User: The target is holo-[acyl-carrier-protein] synthase from Eubacteriales.

Target sequence: MRKTITEVHMDISHGVDLERISRFDALIHKPSFMNGVYTDNERAFILSSARPVRTAASSFAAKEAIAKALGRGLYGLLPREIEVLRDEKGRPEASLLGRAAEQYGDRSISLSISYKDDYTVASCVLWRA

Starting minibinder: MFISEEEYEKYVDAFVDIALKIVEEEGKLDIFKVILYFFEDNDDIEEEDLDDIVKEGLKKVKEKLEKQ

This is the structural model for those sequences.
Amino acid sequence: MRKTITEVHMDISHGVDLERISRFDALIHKPSFMNGVYTDNERAFILSSARPVRTAASSFAAKEAIAKALGRGLYGLLPREIEVLRDEKGRPEASLLGRAAEQYGDRSISLSISYKDDYTVASCVLWRA
Amino acid sequence: MFISEEEYEKYVDAFVDIALKIVEEEGKLDIFKVILYFFEDNDDIEEEDLDDIVKEGLKKVKEKLEKQ
Repeated sequence: MRKTITEVHMDISHGVDLERISRFDALIHKPSFMNGVYTDNERAFILSSARPVRTAASSFAAKEAIAKALGRGLYGLLPREIEVLRDEKGRPEASLLGRAAEQYGDRSISLSISYKDDYTVASCVLWRA
Repeated sequence: MFISEEEYEKYVDAFVDIALKIVEEEGKLDIFKVILYFFEDNDDIEEEDLDDIVKEGLKKVKEKLEKQ
């Protein structure tokens, strides 16, 4: 159930990140990178996608955008604590896990991903009521 | 699997070096960029060890920056 937004004070933050897709050509083949940065669910999604390198890059850009929106006071937050998947319609969907969930789990996240040529951009808006 | 104490210290030092260089060049700490650069030159790290490396590395970076 979606909560109705009231006219009381609402915290809104925004983040954006741009990544070069081809940077991930080599990284996607490094198990330490894939296991350290992505969750099991994300790896399954990335590796089964039609364009795994692009999907890995887009998911990473989304993680960075969300981290920026949360503020750089998140020392120690790891990329795998921000899980980025897709719903059945292909829309990006982000979840906070672990310490990120404990500290910021009351945030709602709207996430958008686009790409052109060798670049992908992720943009997000985070808020709480 | 965990890594040896020598390998652990090596990886923590590498993380710190990358982080300090990014702070020097960009004026701020970007943890995800540090991790991305870290994996360009370092390999064979289990995810559990990565968590510890990042935590200890950030502690050391914070200590060094507070000397300023």

Advisor: All structures and outcomes here are computed predictions, so real binding may differ.

User: What happens with the binder mutations K28->W and F39->I?

Advisor: This mutant scores level with the starting design, which remains the reference. In the loop, W28 reaches target K68, where K28 had no stable partner. On helix 2, I39 keeps F39's contact with target F33 but loses S32 and a backbone hydrogen bond to K30.

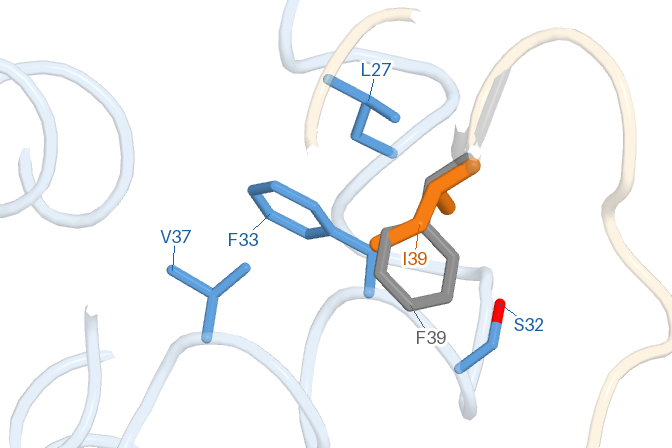
F39->I beside target L27, S32, F33 and V37, with the old side chain gray, the new one orange and target residues blue. Throughout, dashed lines are the polar contacts of just the one model drawn; the text follows the consensus of the predictions, so the two can differ.

User: And L29->K with I45->H?

Advisor: The pair is disfavored by the calculation. Both are loop positions: L29 grazes target R72, and I45 makes a backbone hydrogen bond to target S32. The mutant cannot be placed reliably, so its contacts offer no explanation.

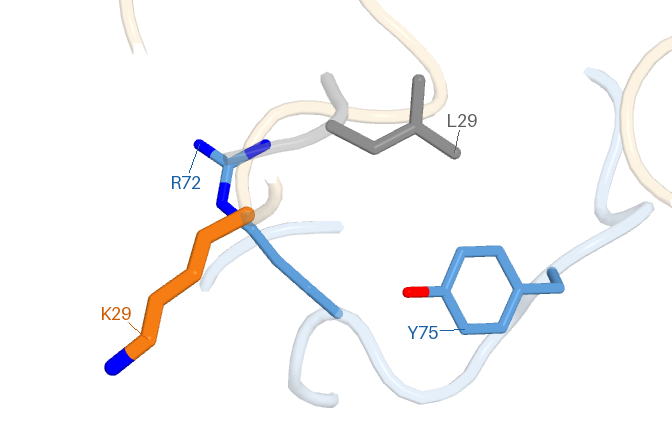
L29->K laid onto the earlier pose, near target R72 and Y75.

User: What about L58->T on helix 3?

Advisor: It scores above the reference and replaces it. The smaller, polar threonine rests against target Y75, as leucine did, while binder I31 gains contact with target L74. The benefit may be indirect.

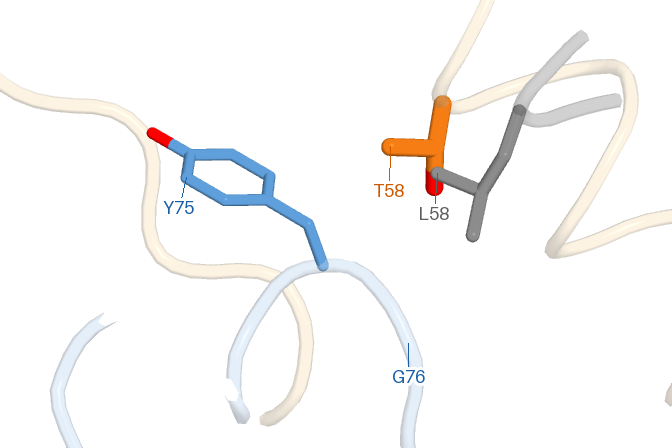
L58->T beside target Y75 and G76.

User: How do F32->H and L36->Y fare on helix 2?

Advisor: They score far below the reference. F32 originally sits among target K63, E64, A67, L77, L78, P79 and I82, and L36 against R23, F24, L27, F33 and F60. The mutant docks elsewhere, with H32 hydrogen bonding to target S110 and S123, and Y36 touching S114. Polar groups probably suit the original, largely hydrophobic patches poorly.

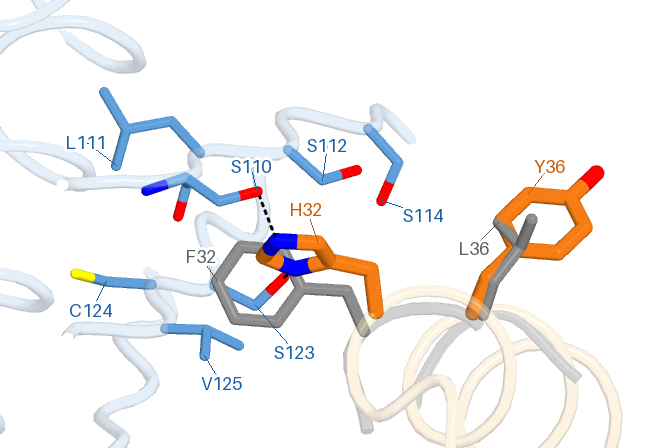
F32->H and L36->Y near target S110, S114 and S123, with the old binder laid onto the new pose.

User: What does T58->Y do?

Advisor: The score is essentially unchanged, so T58 stays. Tyrosine also meets target Y75, although binder I31 loses target L74 and binder K62 loses Y75. Small size alone therefore seems not to explain threonine's advantage over leucine.

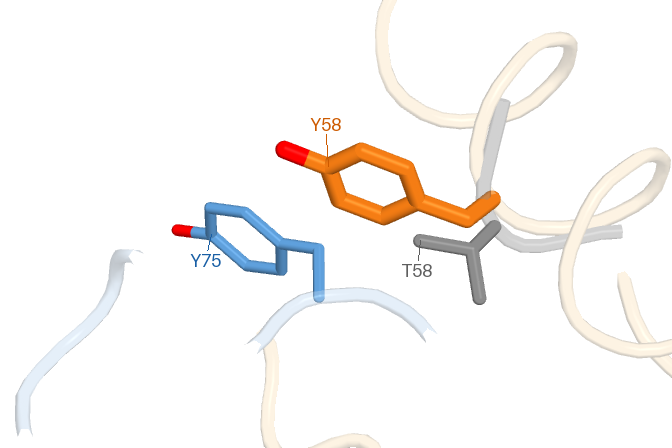
T58->Y beside target Y75.

User: And F32->P with D51->M?

Advisor: This mutant is strongly disfavored by the calculation. It replaces the ring nestled beside target A67 and P79, plus a helix 3 aspartate touching target L78, and no dependable pose emerges. Proline could both vacate the pocket and distort helix 2, but its effect is not isolated.

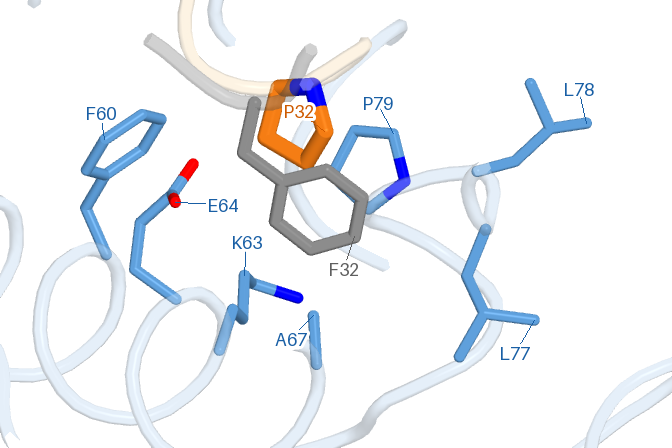
F32->P amid target F60, K63, E64, A67 and P79.

User: What about L29->F with F32->L?

Advisor: Together they score below the reference. F29 adds target L74 to the Y75 contact that L29 makes. L32 keeps target K63, E64 and P79 and picks up F60, but loses A67, L77, L78 and I82. Either mutation could be responsible.

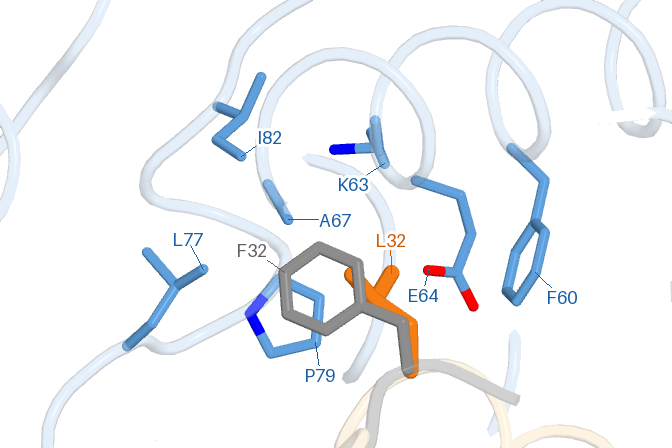
F32->L among target F60, A67, L77, P79 and I82.

User: And F32->L alone?

Advisor: It also scores below the reference, with the same contact changes at position 32. Binder E40 and D43 lose their contacts with target K30 too. Being hydrophobic is apparently insufficient: the larger, flat ring probably fills this pocket more completely.

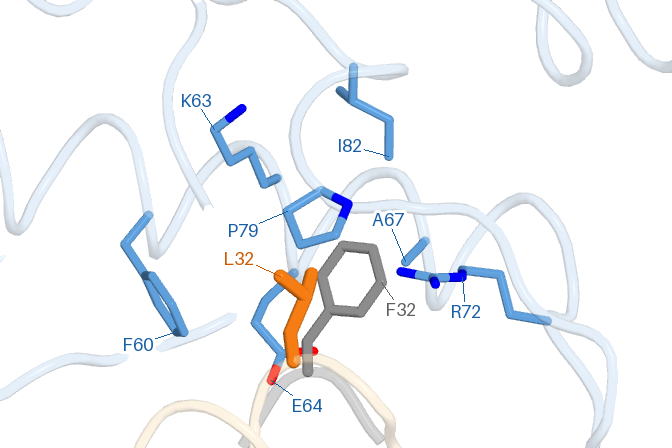
F32->L alone, near target K63, E64, A67, P79 and I82.

User: How about A19->G with T58->I?

Advisor: The calculation has no clear preference, and the reference stands. Position 19, on helix 1, has no lasting target contact with either residue. I58 only skims target Y75 and G76, whereas T58 lies against Y75, suggesting that close packing here is dispensable.

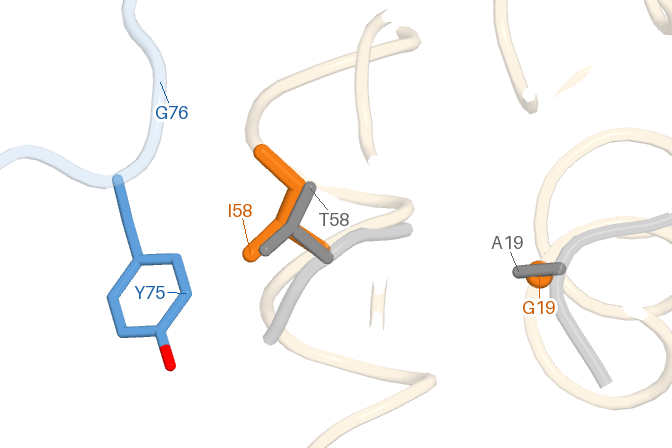
T58->I and A19->G, with target Y75 and G76.

User: What comes of K28->W with Y37->Q?

Advisor: The mutant scores about even with the reference and is not kept. W28 gains contacts with target K68 and R72, while Q37, on helix 2, retains little of tyrosine's packing against target R23. Gains and losses may cancel, or both may matter little.

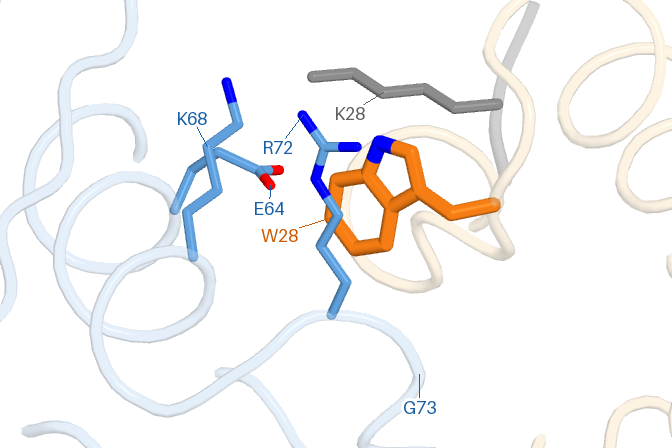
K28->W near target E64, K68, R72 and G73.

User: And K28->E with E47->L?

Advisor: This pair is favored by the calculation and becomes the reference. E28 forms a salt bridge with target R72, a charge pairing that lysine cannot offer. On helix 3, E47's glancing contact with target R80 gives way to a backbone hydrogen bond between L47 and target S32. Neither mutation can be credited separately.

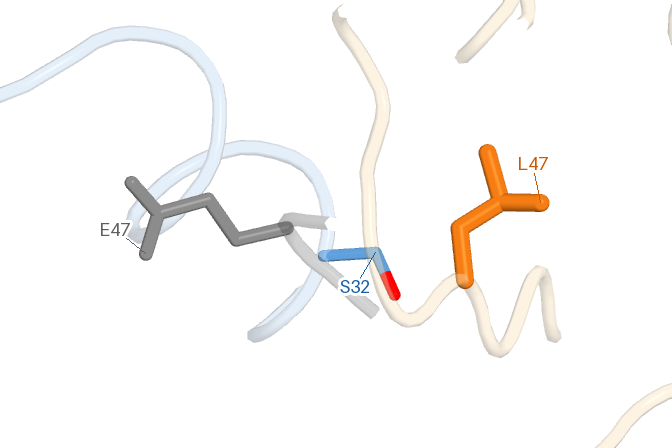
E47->L near target S32, with the old binder laid onto the new pose.

User: What about I31->N with E40->D, both on helix 2?

Advisor: They roughly tie with the reference, which stays. N31 trades isoleucine's packing against target Y75 for a light touch on G76. The shorter D40 preserves the salt bridge to target R23, so either acidic side chain seems adequate.

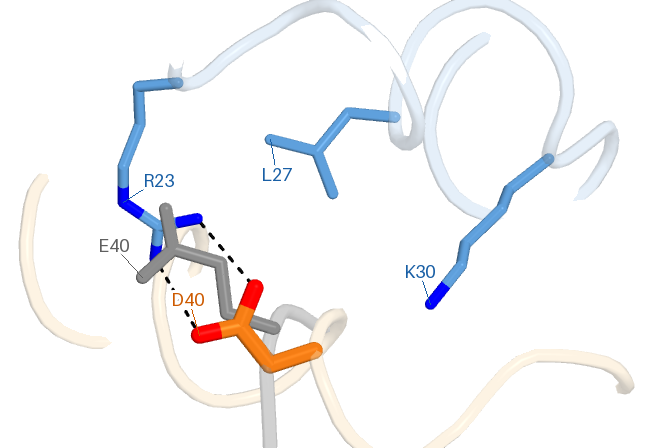
E40->D beside target R23, L27 and K30.

User: How does I45->V fare?

Advisor: It scores above the reference and is carried forward. Both residues make the backbone hydrogen bond to target S32. Elsewhere, binder F32 regains target L78 and I82, and binder L36 gains L27, so a smaller loop residue may let helix 2 settle better. The salt bridge from binder E28 to target R72 disappears, suggesting it is not essential.

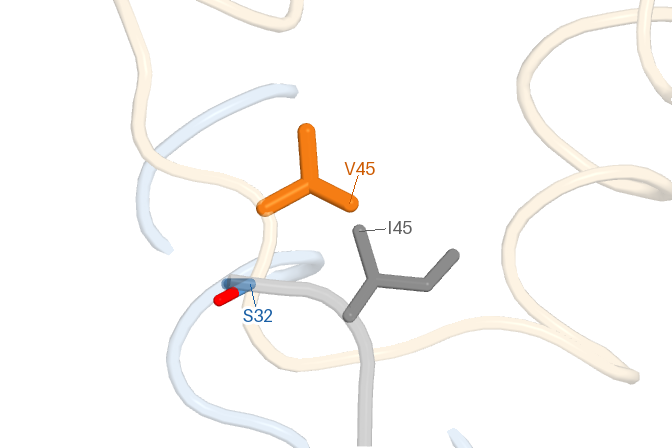
I45->V near target S32, with the old binder laid onto the new pose.

User: And N42->D?

Advisor: The score hardly moves, so N42 stays. This loop asparagine has no steady partner, and aspartate only brushes target K30, probably too loosely for the opposite charges to help.

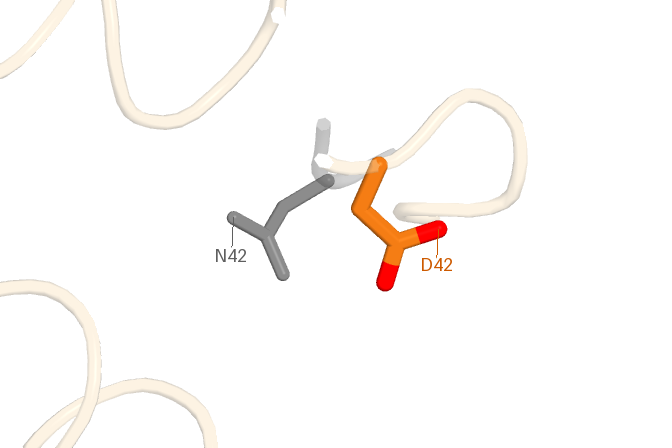
N42->D, with no target residue close enough to draw.

User: What does L36->F do?

Advisor: The calculation strongly disfavors it. Phenylalanine touches the same target residues as leucine: R23, F24, L27, F33 and F60. Nearby backbone hydrogen bonds shift, however: binder F39 loses its bond to target K30, and the bond to target S32 passes from binder D44 to D43. The ring may be too bulky, displacing the adjoining backbone.

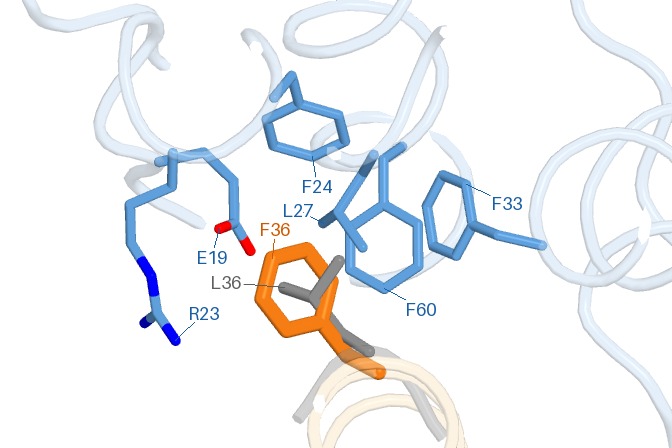
L36->F among target R23, F24, L27, F33 and F60.

User: What about L65->E?

Advisor: It scores on a par with the reference and is not adopted. Neither side chain engages the target from this spot near the end of helix 3.

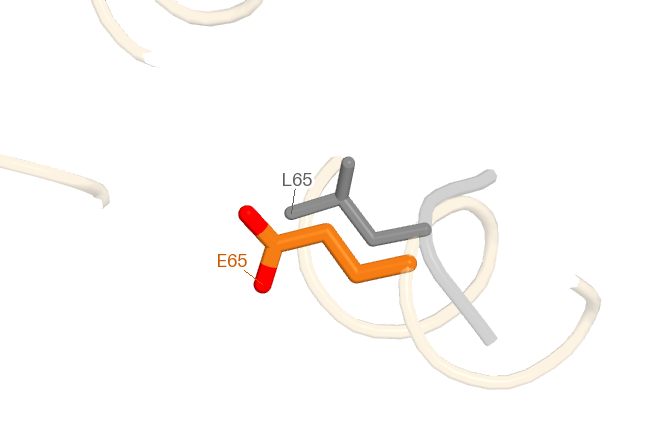
L65->E, with no target residue near enough to show.

User: And L29->F alone?

Advisor: This mutant scores far below the reference. F29 contacts target L74 in place of Y75, while binder L50 loses target L78 and binder D51 loses its salt bridge to target R99. The larger residue may disturb how helix 3 sits. The drop is milder in the earlier pairing with F32->L, so context seems to matter.

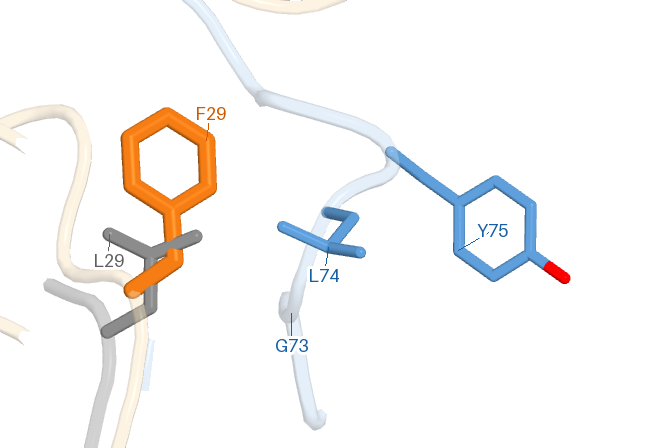
L29->F beside target G73, L74 and Y75.

User: Which design comes out best overall?

Advisor: The one carrying K28->E, I45->V, E47->L and L58->T. It scores far above the start, and its interface is predicted with confidence.

Final sequence: MFISEEEYEKYVDAFVDIALKIVEEEGELDIFKVILYFFEDNDDVELEDLDDIVKEGTKKVKEKLEKQ

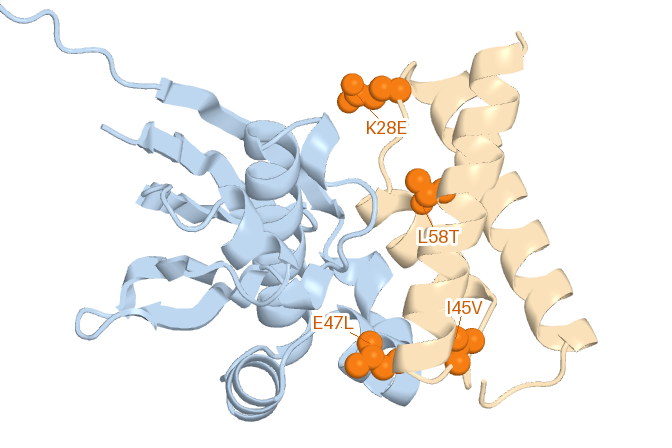
The final complex, with the target pale blue, the binder pale orange and side chains that differ from the start as orange spheres.

User: What does this target want from a binder?

Advisor: The predictions favor two closely fitted hydrophobic anchors on helix 2: phenylalanine at 32, in the pocket around target A67, P79 and I82, and leucine at 36, against target F24, L27, F33 and F60.

Around them, they favor leucine at 29 beside target Y75 and valine at 45 in the loop that hydrogen bonds to target S32. Threonine scores above leucine at 58, though tyrosine does about as well, and E28 and L47 are favored as a pair. The best model also pairs acidic residues at 40 and 51 with target R23 and R99. Binder positions 19, 42 and 65 appear tolerant.

The changes to avoid, by these predictions, are shrinking F32 to leucine and enlarging L29 or L36 to phenylalanine. The combinations K29 with H45, H32 with Y36, and P32 with M51 are also disfavored.